Changing a minibinder against a diguanylate cyclase, mutant by mutant

The surface that the binder covered on this target, a diguanylate cyclase from Myxococcota, was built from helices bearing a mix of nonpolar and charged side chains. The binder was a 92-residue helical miniprotein. All structures and binding outcomes here were computed predictions, and none was measured.

Target sequence: MPLVPEALTALACAEDPTVAREALKAARRALGEEAERYEPLMELLCRRATELARLRRLAGSDELTGLANRRAFKLALDRERARLERGGIGPAVVLIDLDDMKSINDDLGHAAGDEALQHVAEALQEAVRGSDLVARLGGDELALLLPETCAQGARAVAERARRFVEARSVRGRPLRTSVGWAVASPDEPDALLQTADARLYADKRRRRRGRSRSPSAAA

Starting binder sequence: MSMTKEEIKEFLQELVEEFQEIVQEISGGDKEEYIPSLQEMSEQVQDMILVLLEDFDEDDVDLLINLVKFMLKISDAIEQLLIEIIKEEEEE

Each mutant was made from, and compared with, the baseline, meaning the best design so far. The starting design could not be placed reliably on the target, so its contacts were unknown.

The first mutant changed binder Ser75, in helix 3, to Tyr. Swapping in Tyr75 was predicted to leave a weaker binder. The mutant also lacked a reliable pose, so no contact explained the decline.

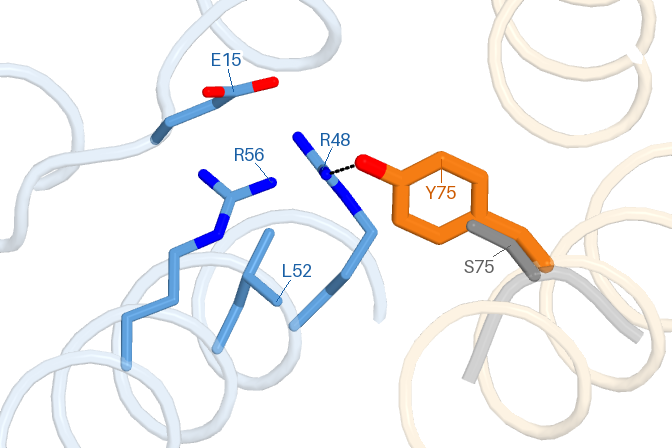
Ser75 to Tyr near target Arg48 and Leu52, with the old side chain gray, the new one orange and target residues blue. Here and below, any dashes link polar atoms that lie close in one sampled model; the text goes by what most predictions agree on, which may be fewer bonds.

The next combined Glu43 to Lys in helix 2 with Lys87 to Met in helix 3. The pair kept predicted affinity about the same. Reversing one charge and removing another left the binder's placement unresolved.

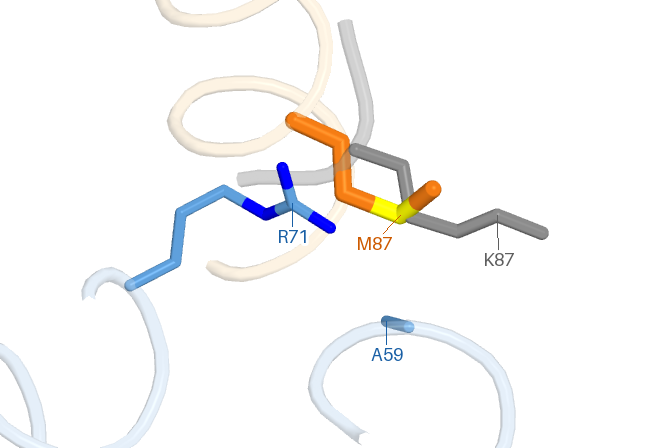
Lys87 to Met, with target Ala59 and Arg71.

Leu82 to Ile and Glu90 to Arg followed, both toward the end of helix 3. In silico, this variant's affinity was on par with the baseline, and its position remained uncertain.

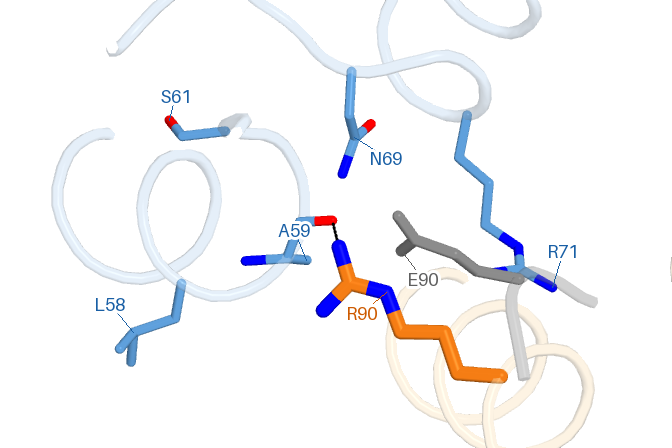
Glu90 to Arg, with target Leu58, Asn69 and Arg71.

Glu58 to Ser and Glu91 to Asp shortened side chains at opposite ends of helix 3. With both included, the binder was expected to track the baseline closely. No dependable interface emerged.

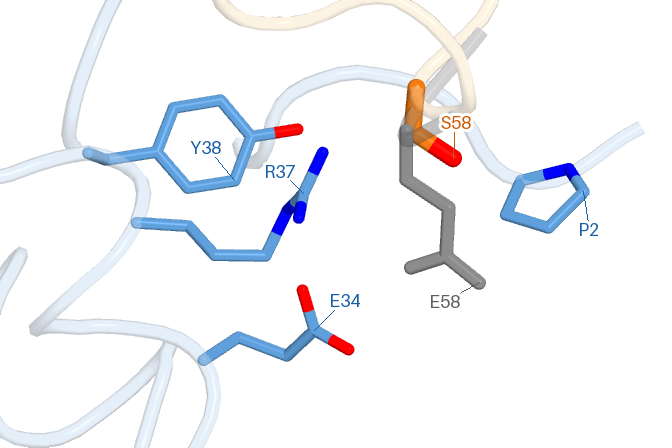
Glu58 to Ser, with target Glu34, Arg37 and Tyr38.

Ile86 to Leu and Glu90 to Ser reshaped a nonpolar side chain and removed a charge in helix 3. In their presence, modelled binding appeared unaffected, again without a settled pose.

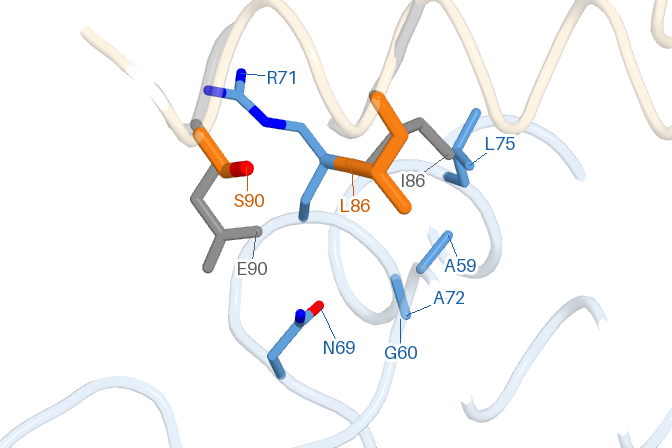
Ile86 to Leu and Glu90 to Ser, with target Asn69, Arg71 and Leu75.

Gln46 to Asp added a negative charge to helix 2, while Glu58 to Lys reversed one in helix 3. The computed verdict was essentially no change, and the contacts stayed unknown.

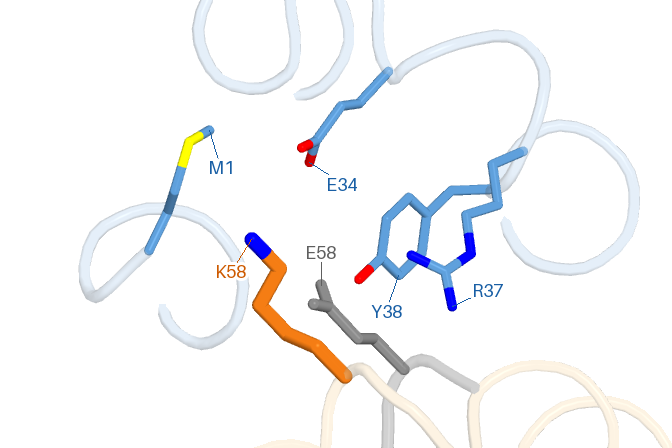
Glu58 to Lys, with target Glu34, Arg37 and Tyr38.

Leu50 to Ser in helix 2 came with Glu90 to Leu in helix 3. Swapping these in left a weaker predicted binder. With no trustworthy pose, the cause was unclear, and the original sequence remained the baseline.

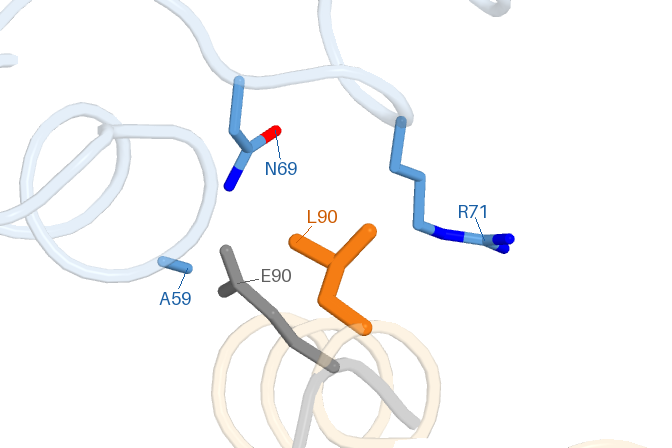
Glu90 to Leu, with target Ala59, Asn69 and Arg71.

Glu58 to Pro and Val68 to Gln both altered helix 3, whose contacts were still undefined. Together they raised predicted affinity greatly and became part of the baseline. The binder now had a credible pose. Pro58 brushed target Arg37 and Tyr38, while Gln68 lay against target Leu44 and Leu45 and hydrogen-bonded to the backbone of Leu44. Proline may have steadied the start of the helix, and glutamine could reach a polar backbone group in a way valine could not. Neither replacement was tested alone, so the credit belonged to the pair.

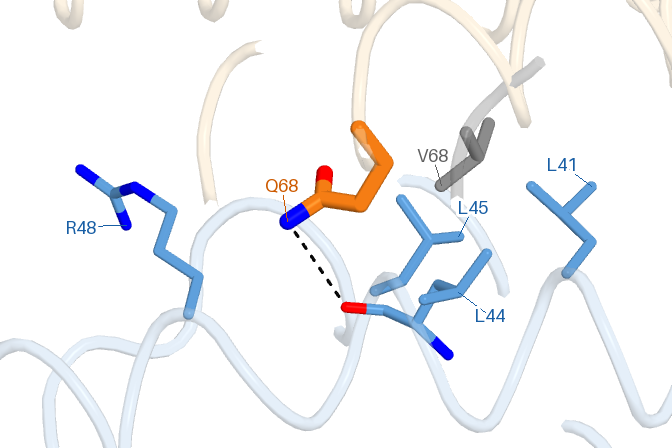
Val68 to Gln, with target Leu41, Leu44, Leu45 and Arg48.

The next mutant paired Glu79 to Ser with Leu82 to Ile. Binder Glu79 had formed a salt bridge with target Arg54 and touched Leu55 and Leu58, but sat near the like-charged Glu51. Binder Leu82 had rested on target Leu58. In silico, affinity stayed level with the baseline, and neither replacement was kept. Ser79 hydrogen-bonded to Arg54, Ile82 touched target Leu58 and Leu75, and binder Glu43 lost contact with target Arg86. Relief from repulsion and the added packing may have offset the lost salt bridge and leucine contacts.

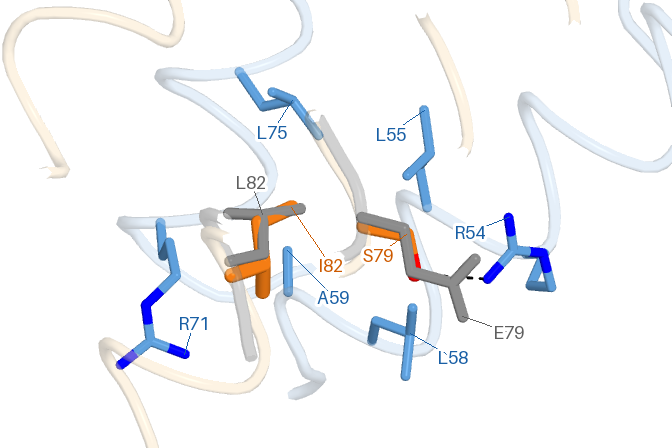
Glu79 to Ser and Leu82 to Ile, with target Arg54, Leu55, Leu58 and Leu75.

Glu54 to Asp and Ile65 to Leu came next. Binder Glu54, in helix 2, had only grazed target Pro5 and Thr9, whereas Ile65, in helix 3, had leaned on target Leu41 and Leu44. With these included, the binder was expected to perform much like the baseline, which stood. Asp54 made no lasting contact, Leu65 shifted onto target Pro40 and Leu41, and binder Ser75 lost its hydrogen bond to target Glu51. One nonpolar fit had apparently been traded for a comparable one.

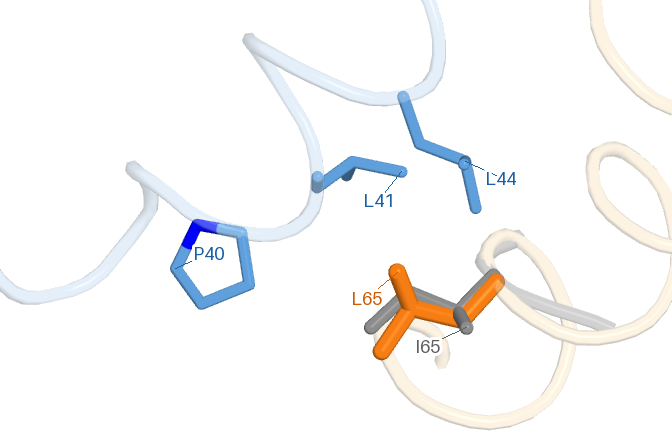
Ile65 to Leu, with target Pro40, Leu41 and Leu44.

Gln68 to Ile was then combined with Leu82 to Gly. Binder Gln68 had supplied the hydrogen bond to the target's Leu44 backbone, and Leu82 had covered target Leu58. In the presence of both replacements, modelled binding appeared diminished. Ile68 still touched Leu44 and Leu45 but could not make that bond, and Gly82 left Leu58, scarcely reaching target Arg71. Binder Gln39 also lost its contact with target Asp78 and its hydrogen bond to the Leu75 backbone, while Glu40 no longer sat near the like-charged target Glu85. The missing bonds, reduced packing or glycine's tendency to loosen helices could each have contributed.

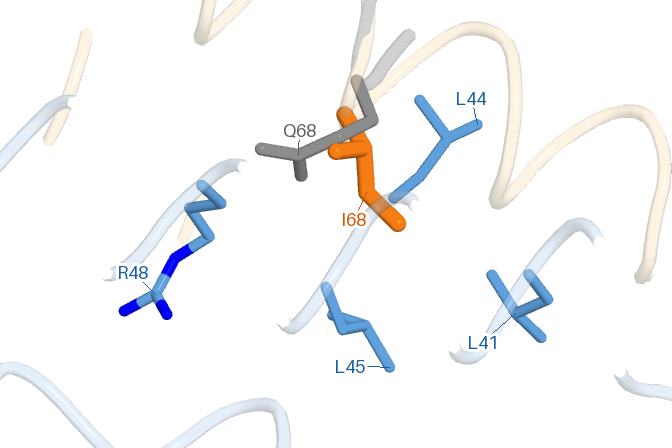
Gln68 to Ile, with target Leu41, Leu44, Leu45 and Arg48.

Another mutant carried Pro58 to Glu and Ser75 to Tyr. Binder Pro58 had lightly touched target Arg37 and Tyr38, and Ser75 had hydrogen-bonded to target Glu51. The computed verdict was severe impairment. The reliable pose vanished even though Gln68 remained. Losing proline may have unsettled helix 3, and a bulky ring at position 75 may have crowded the interface, consistent with the earlier decline from Tyr75 alone. Their separate shares could not be determined.

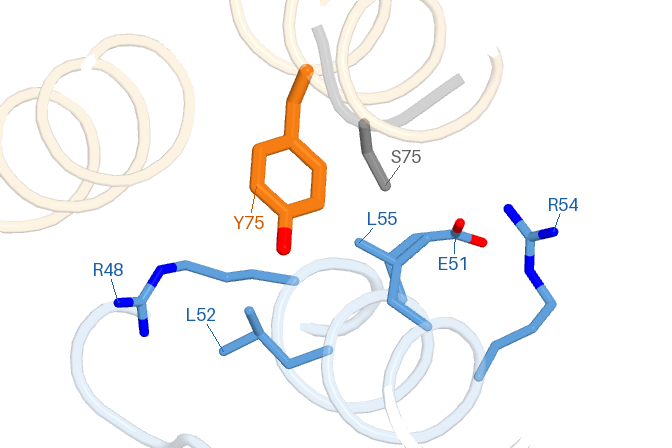
Ser75 to Tyr, with the variant laid onto the earlier design's pose beside target Arg48, Glu51 and Leu55.

Phe56 to Pro altered the loop between helices 2 and 3, where the aromatic ring had contacted target Val4, Pro5, Leu8 and Tyr38. Swapping in Pro56 gave a stronger predicted binder, which became the baseline. Proline kept all those partners except Tyr38. Nearby, the backbone of binder Pro58 gained a hydrogen bond to target Arg37, and binder Glu43 moved from target Arg86 onto Ala82 and Arg83. Binder Gln46 lost contact with target Arg48, and Ser75 lost its bond to Glu51. A stiffer, more compact loop probably let the helices seat better overall.

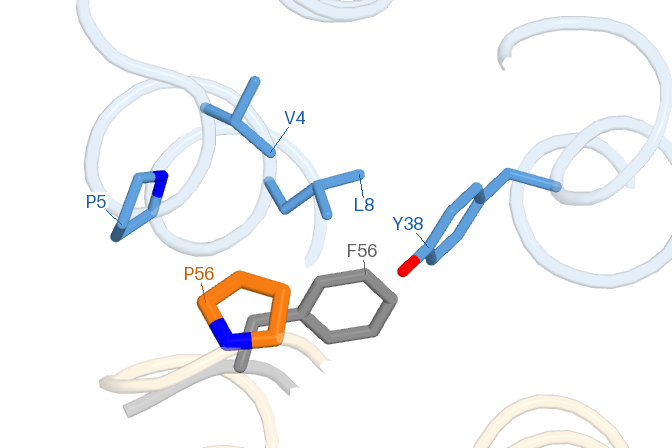
Phe56 to Pro, with target Val4, Pro5, Leu8 and Tyr38.

Leu64 to Trp enlarged a helix 3 side chain that had rested on target Leu41. This lowered predicted affinity, so Leu64 stayed. Trp64 found no partner beyond Leu41. Binder Pro56 gained target Tyr38 but lost Val4, while binder Glu43 and Asp47 lost packing against target Ala82 and Arg86, respectively. The large ring seemed to have nudged the binder out of position.

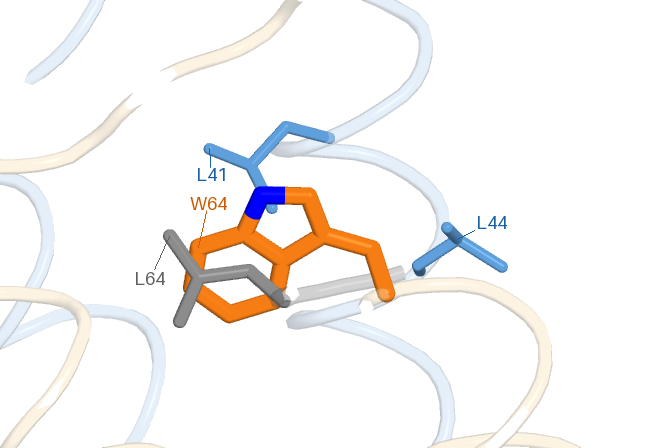
Leu64 to Trp, with target Leu41 and Leu44.

Glu54 to Asn removed the charge from a binder residue that had just skimmed target Pro5. In silico, affinity matched the baseline, which was retained. Asn54 touched Pro5 just as lightly, suggesting, as Asp54 had, that this position contributed little.

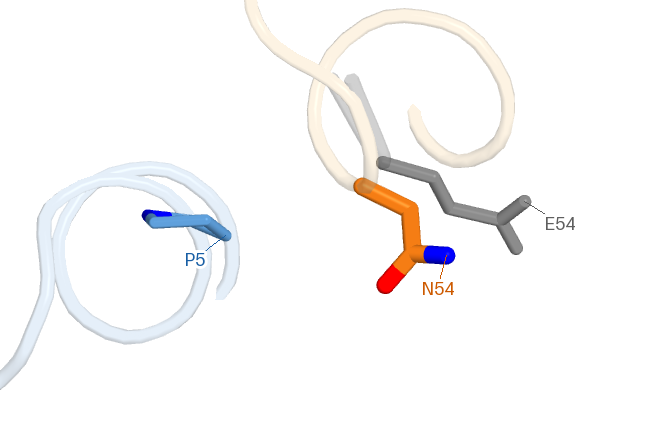
Glu54 to Asn, with target Pro5.

The best design overall carried Phe56 to Pro, Glu58 to Pro and Val68 to Gln. It had a confidently modelled interface and was predicted to bind far better than the start.

Final binder sequence: MSMTKEEIKEFLQELVEEFQEIVQEISGGDKEEYIPSLQEMSEQVQDMILVLLEDPDPDDVDLLINLQKFMLKISDAIEQLLIEIIKEEEEE

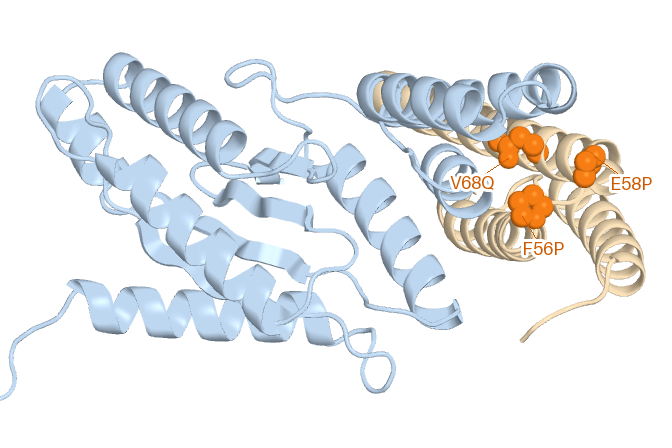
The whole final complex, with the target pale blue, the binder pale orange and the side chains that differ from the start as orange spheres.

The predictions favored a binder with a rigid turn and moderately sized nonpolar side chains over the target's leucines. Binder Pro56 covered target Val4, Pro5 and Leu8, and the Pro58 backbone bonded to target Arg37. Along helix 3, Leu64 and Ile65 met target Leu41, Ile78 met Leu55, and Leu82, Ile83 and Ile86 met Leu58. Within that nonpolar stretch, Gln68 provided an amide for the target's Leu44 backbone.

Polar groups completed the modelled interface, although their individual value was not isolated. Binder Gln39 and Gln46 bonded to the backbones of target Leu75 and Ala12. Acidic side chains suited the target's arginines, with Glu43 pairing with Arg79 and Arg83, Asp47 with Arg86, Glu79 with Arg54 and Glu89 with Arg71. Possible repulsion remained between binder Glu40 and target Glu85, and between binder Asp76 and Glu79 and target Glu51.

The predictions argued against bulky aromatics at binder positions 64 and 75. Less decisively, because these replacements came in pairs, they also argued against giving up Pro58 or Gln68, or shrinking Leu50 or Leu82 to serine or glycine, respectively.